Scientist: The target is a PrcB family protease complex subunit from Clostridia: MKKAMIIALAAILLFPTACSKKEKVDFSSSIPSSNKKENSTVPSQEEEGKKISFETVDREQVPKTLMDRINILKKKRGFIYYKDDSSGYIYIAALMGERPTGGYVISVNNVEEYQDKIKVKVEERLPDKNQMVTMALTQPYTVVRIKSSKANIVVENQNGMKLEEIINDQ

The starting nanobody, numbered sequentially along its chain, is: DVQLVESGGGVVQPGGSLRLSCVASGYTSGIYEMGWYRQAPGKEREKVAHIFYSGNTDYADSAKGRFTISRDESKNTVYLQMNSLRPEDTAAYYCRAWNWESGRSYWGQGTLVTVSS

The predicted pose of the binder on its target:
Amino acid sequence: MKKAMIIALAAILLFPTACSKKEKVDFSSSIPSSNKKENSTVPSQEEEGKKISFETVDREQVPKTLMDRINILKKKRGFIYYKDDSSGYIYIAALMGERPTGGYVISVNNVEEYQDKIKVKVEERLPDKNQMVTMALTQPYTVVRIKSSKANIVVENQNGMKLEEIINDQ
Amino acid sequence: DVQLVESGGGVVQPGGSLRLSCVASGYTSGIYEMGWYRQAPGKEREKVAHIFYSGNTDYADSAKGRFTISRDESKNTVYLQMNSLRPEDTAAYYCRAWNWESGRSYWGQGTLVTVSS
Repeated sequence: MKKAMIIALAAILLFPTACSKKEKVDFSSSIPSSNKKENSTVPSQEEEGKKISFETVDREQVPKTLMDRINILKKKRGFIYYKDDSSGYIYIAALMGERPTGGYVISVNNVEEYQDKIKVKVEERLPDKNQMVTMALTQPYTVVRIKSSKANIVVENQNGMKLEEIINDQ
Repeated sequence: DVQLVESGGGVVQPGGSLRLSCVASGYTSGIYEMGWYRQAPGKEREKVAHIFYSGNTDYADSAKGRFTISRDESKNTVYLQMNSLRPEDTAAYYCRAWNWESGRSYWGQGTLVTVSS
């Protein structure tokens, strides 16, 4: 005799959790997407991040220490950062690496603060098929600044792929 | 060259509302972020709200829950809806556009917002 309990479990599955909140809210007085009454998720991985404010930094206003490293490293894919103790800002440079043409773009569209880390979410965009582009090598990058005391930085693109920290100048 | 023109500033009572507009013209194809900054007398310019190419938005703590940024892409226009205005919101409000290709910001001339009884 099969038990109707299976049907009840299926109904619970119809409340898919979860993290599929579409993340469409930017900031709001209501809690960010994963938020509201989550039905139980593994806490260690899917804990909520709090959206925090950030600014995209004009190239000419990037701190010289960071800009010098960008100019050495921007052919590589990854990220670097610079903590400015005098202002309390952390500057984070996300480097797309060398690309065959113009038209590639990397930009930060969200920053989340967790108990132990900062997660910087970037969008990496390829040229549209109809877009006219320069036929020269490019090294796209973007710099943002944030105020945070967290030491651990993670950078991910829209597909969940990480940009690794570039530790050496090579 | 990007040109930005703000409008919609004015004088309102505390608790009132204003809607600011910023129209972008010229070479707009490289704009990946637009937003609003403000500067009160004797203070540094501060971010209020941004909207990114993706449509994602970001707000300063002072604006959260009261201000809403939105975009009309067909008109190259961003808006700032300001509700529940307070005297400390009194400032010149500036539109900013950030261009990916140049890595530079472009600024409007500012529009004044005064909140006083």

Where does it sit?

Colleague: On the target's Lys51–Arg59 stretch and neighbouring strands bearing Val105, Ser107, Asn109, Glu123 and Arg125. All structures and binding outcomes here are computed, not measured. Each variant is compared with the reference, the best design so far.

Scientist: Is E33Y bad news for predicted binding?

Colleague: Yes, it suffers. Glu33 in CDR1 hydrogen-bonds to and rests against target Thr56. With tyrosine, no reliable pose emerges; the ring may be too bulky.

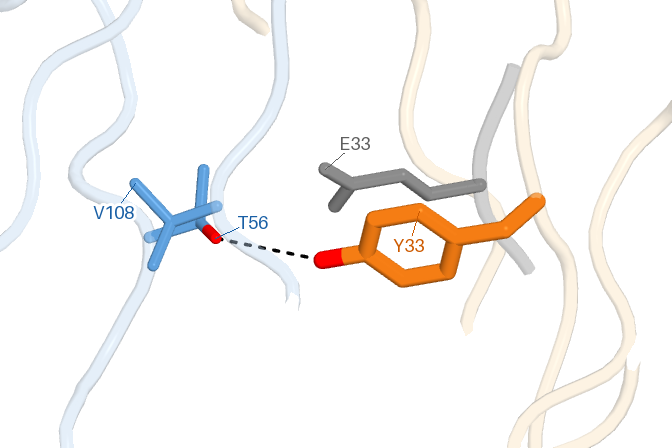
E33Y near target Thr56 and Val108, with the old side chain gray, the new one orange and target residues blue. These views use one predicted model apiece and draw its polar contacts as dashes; some don't hold up in repeat predictions, and the text doesn't count them.

Scientist: Is predicted binding worse or better with Y53G+R104D?

Colleague: Worse, with placement uncertain. Glycine removes the CDR2 ring lying against target Arg125, while aspartate brings negative charge where CDR3's Arg104 grazed target Asp58 and Glu60. Either could be responsible.

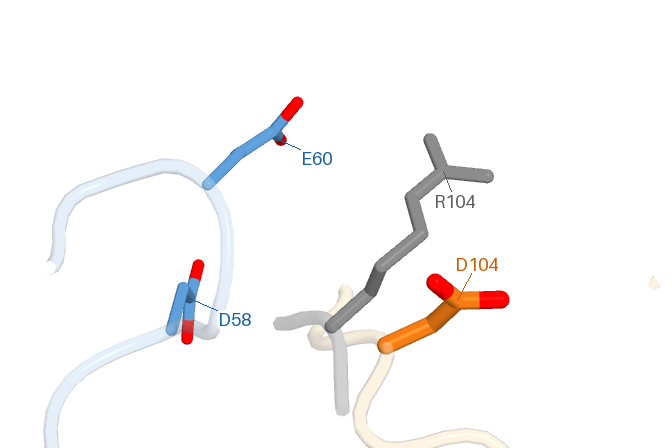
R104D overlaid on the reference pose, near target Asp58 and Glu60.

Scientist: How would E33D change engagement with the target?

Colleague: It weakens predicted engagement, leaving the pose unsettled. Aspartate keeps the charge but is shorter, so it may not reach target Thr56.

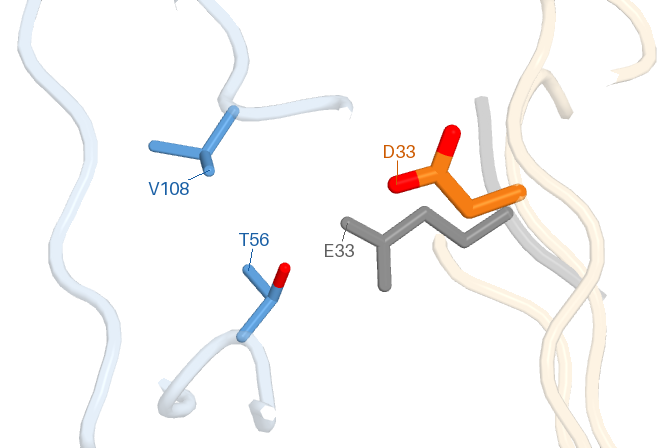
E33D overlaid on the reference pose, near target Thr56 and Val108.

Scientist: Weaker or stronger: the binder with T57Y?

Colleague: Predicted weaker, without a dependable pose. CDR2's Thr57 bonds to target Lys51 through its backbone, which tyrosine also has, so the contacts don't explain this.

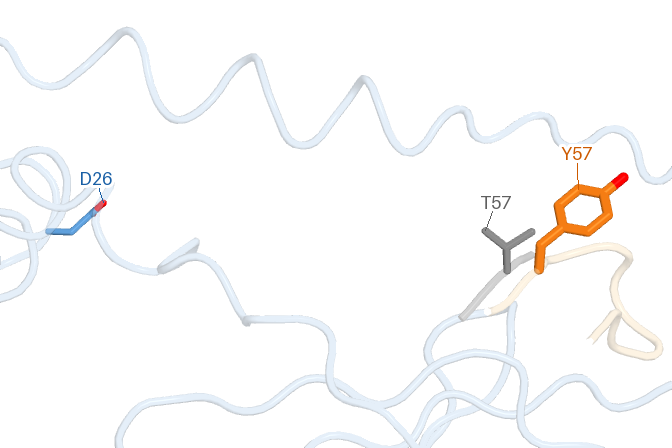
T57Y with target Asp26.

Scientist: Is F52K bad news?

Colleague: No, predicted binding rises sharply. Phe52 in CDR2 only packed against target Phe54. Lysine keeps that contact and hydrogen-bonds to target Thr56, Ser107 and the Val108 backbone. Its long chain and amine seem suited to this partly greasy, partly polar spot. Binder His50, Tyr59 and Lys64 also gain contacts, though Trp100 loses its backbone bond to target Arg59. This becomes the reference.

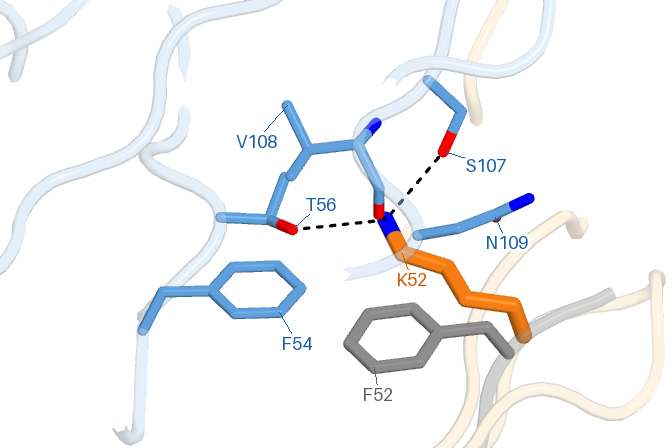
F52K with target Phe54, Thr56, Ser107, Val108 and Asn109.

Scientist: Is binding worse or better with S54K?

Colleague: Worse, in the prediction. CDR2's Ser54 hydrogen-bonded to target Asn109. Lysine instead sits near target Arg125, where like charges probably repel, and binder Lys52 loses its hold on target Phe54 and Thr56.

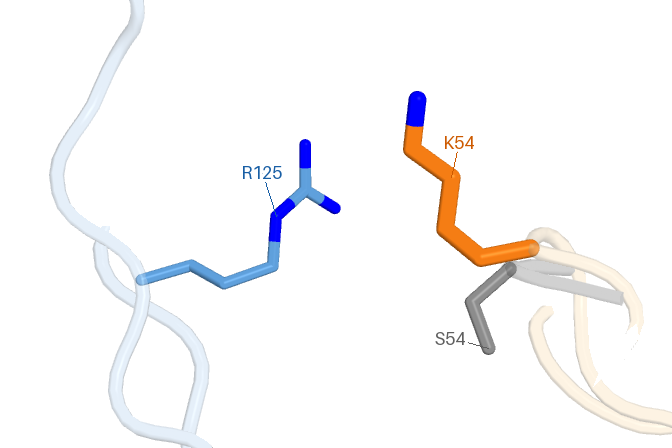
S54K near target Arg125, with the reference overlaid on the new pose.

Scientist: How would E33Q change engagement?

Colleague: It greatly weakens modelled engagement. Glutamine still hydrogen-bonds to target Thr56, but binder Lys52 trades target Phe54 and Thr56 for Asn109, and binder Thr57 releases target Lys51. Given the aspartate result, position 33 seems to need both glutamate's charge and its length.

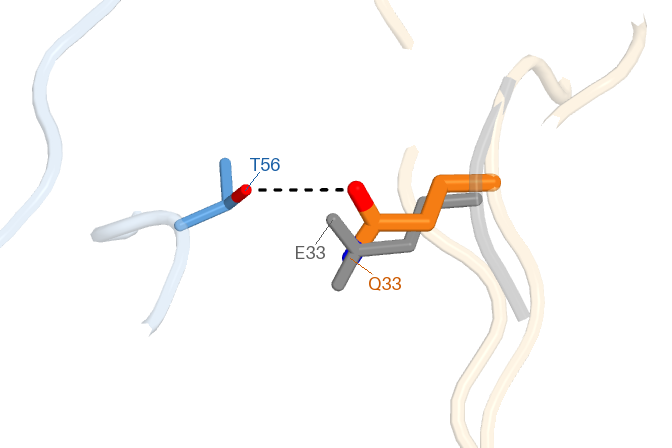
E33Q with target Thr56.

Scientist: Weaker or stronger with E101P?

Colleague: Much weaker by prediction, with no trustworthy pose. CDR3's Glu101 made a backbone hydrogen bond to target Arg59. Proline lacks an amide hydrogen and restricts the backbone, which could disrupt that bond or the loop's shape.

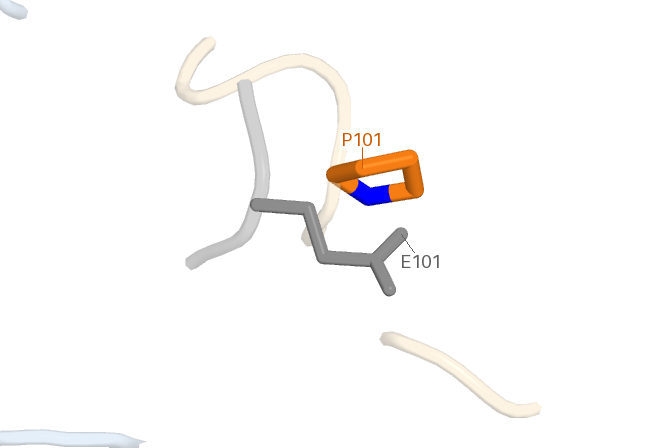
E101P overlaid on the reference pose, with no target residue close enough to draw.

Scientist: Does D58Y spell trouble?

Colleague: Yes, predicted binding drops. The binder's Asp58, in CDR2, hydrogen-bonded to target Ser53 and the Phe54 backbone. Tyrosine keeps only packing against Phe54, and binder Tyr37 loses its bond to target Glu55. New contacts with target Glu123 apparently don't compensate.

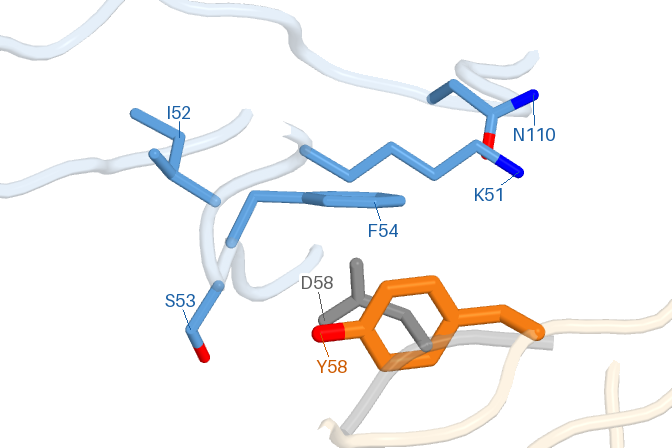
D58Y with target Lys51, Ile52, Ser53 and Phe54.

Scientist: Worse or better with K52F+R104D?

Colleague: Predicted far worse, and the placement is unreliable. Restoring phenylalanine removes binder Lys52's hydrogen bonds, undoing the earlier gain. Aspartate also replaces binder Arg104's salt bridge to target Glu60 with possible repulsion, though its share isn't isolated.

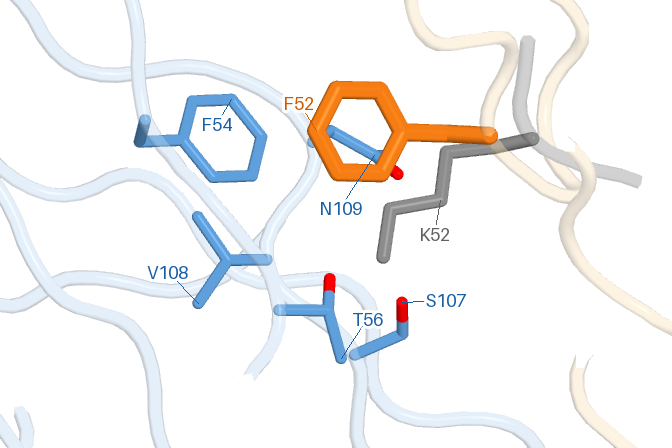
K52F overlaid on the reference pose, near target Phe54, Thr56, Ser107 and Val108.

Scientist: What would E33N+T57D do to engagement?

Colleague: It weakens predicted engagement severely, and no convincing pose forms. The binder's bonds to target Thr56 and Lys51 are both at stake. Asparagine lacks glutamate's charge and reach, fitting the earlier pattern, but T57D could contribute too.

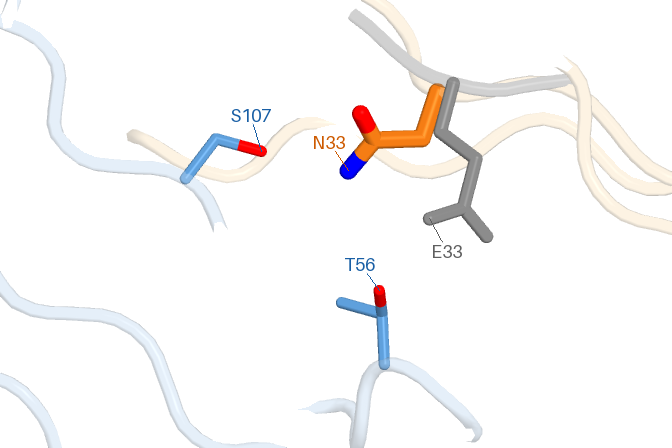
E33N overlaid on the reference pose, near target Thr56 and Ser107.

Scientist: Weaker or stronger with W98F?

Colleague: Stronger, as modelled. In CDR3, phenylalanine lies against target Thr56 as tryptophan did, but the pose shifts. Binder Lys52 leaves target Phe54 and Thr56, gaining a hydrogen bond to Asn109 and a salt bridge to Glu123. Binder Gly30 reaches target Arg125, while Tyr32 leaves target Val105. Perhaps the smaller ring permits better seating. This is the new reference, carrying F52K+W98F.

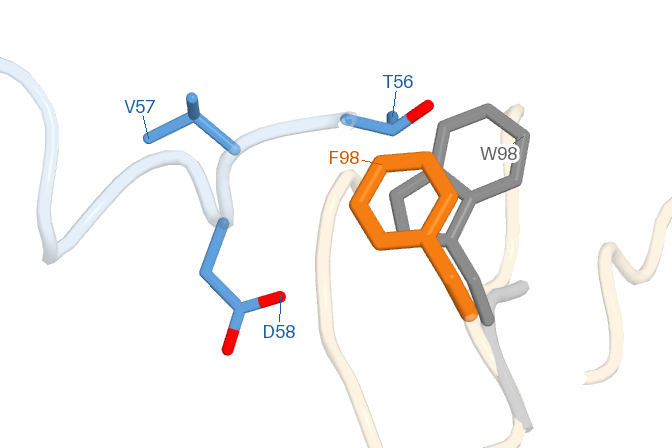
W98F with target Thr56, Val57 and Asp58, the earlier binder overlaid on the new pose.

Scientist: Is R96G bad news?

Colleague: Yes, predicted binding falls steeply, with no credible pose. CDR3's Arg96 formed a salt bridge with target Asp58 and bonded to the target's Thr56 backbone. Glycine can replace neither, so this probably removes an anchor.

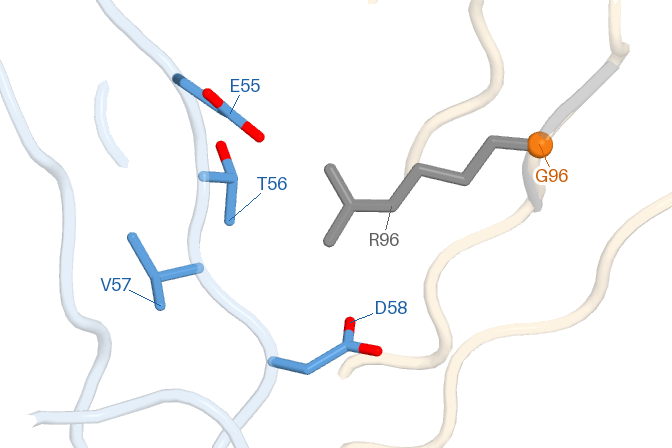
R96G overlaid on the reference pose, near target Glu55, Thr56, Val57 and Asp58.

Scientist: Worse or better with Y53V+E101K?

Colleague: Predicted worse. Binder Tyr53 had no consistent contact in this reference, and valine merely brushes target Arg125. Lys101 only skims target Arg59, a like charge, where Glu101 had a backbone bond. The pose moves, and binder Lys52 loses its bonds to target Ser107 and Asn109. Neither mutation can be blamed alone.

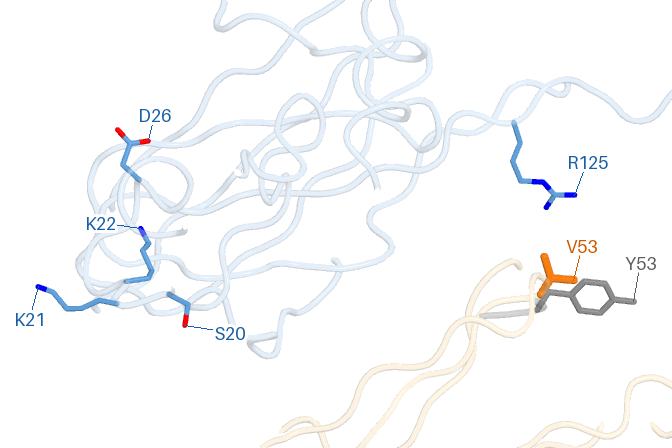
Y53V with target Ser20, Lys21, Lys22, Asp26 and Arg125.

Scientist: How would G26H+W100F change engagement?

Colleague: It strengthens predicted engagement. CDR1 position 26 makes no lasting contact before or after, while CDR3's Phe100 covers target Val105 and Ser107 as tryptophan did. The pose shifts: binder Ile31 meets target Val105, Lys52 packs against target Ser107, and Tyr53 bonds to target Glu123, though Gly30 releases target Arg125. The smaller ring may help, but the mutations aren't tested separately. Both are kept.

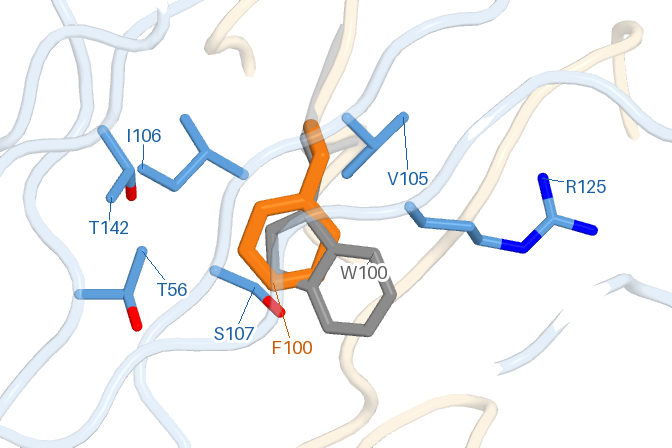
W100F with target residues including Thr56, Val105, Ser107 and Arg125.

Scientist: Which design is best overall?

Colleague: G26H+F52K+W98F+W100F, predicted to bind far better than the start, with a confidently modelled interface: DVQLVESGGGVVQPGGSLRLSCVASHYTSGIYEMGWYRQAPGKEREKVAHIKYSGNTDYADSAKGRFTISRDESKNTVYLQMNSLRPEDTAAYYCRAFNFESGRSYWGQGTLVTVSS

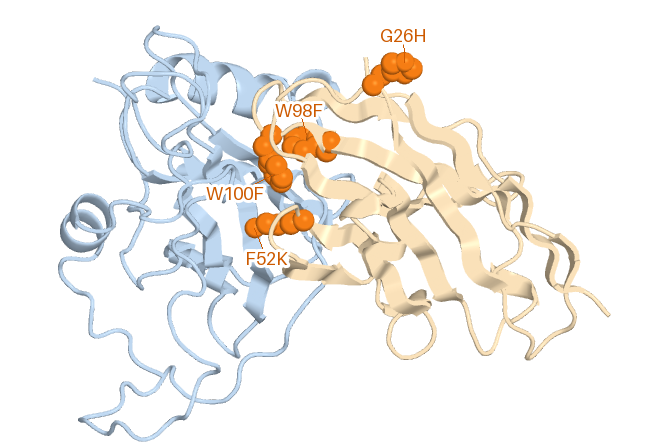
The final complex, with the target pale blue, the binder pale orange and the changed side chains as orange spheres.

Scientist: So what does this target want from a binder?

Colleague: The predictions favor a polar network with modest aromatic packing. Binder position 52 wants lysine, reaching target Ser107, Val108, Asn109 and Glu123. Glu33 supplies a long acidic side chain at target Thr56, binder Asp58 a short one at target Ser53 and Phe54, and Arg96 a positive partner for target Asp58. Phenylalanine is preferred to tryptophan at 98, against target Thr56, and is compatible with target Val105 and Ser107 at 100.

The predictions disfavor replacing Glu33 or Arg96, tyrosine at 57 or 58, lysine at 54 near target Arg125, and proline at 101, where CDR3's backbone meets target Arg59. They also lean toward keeping Tyr53 and Arg104, though that evidence comes only from paired mutations.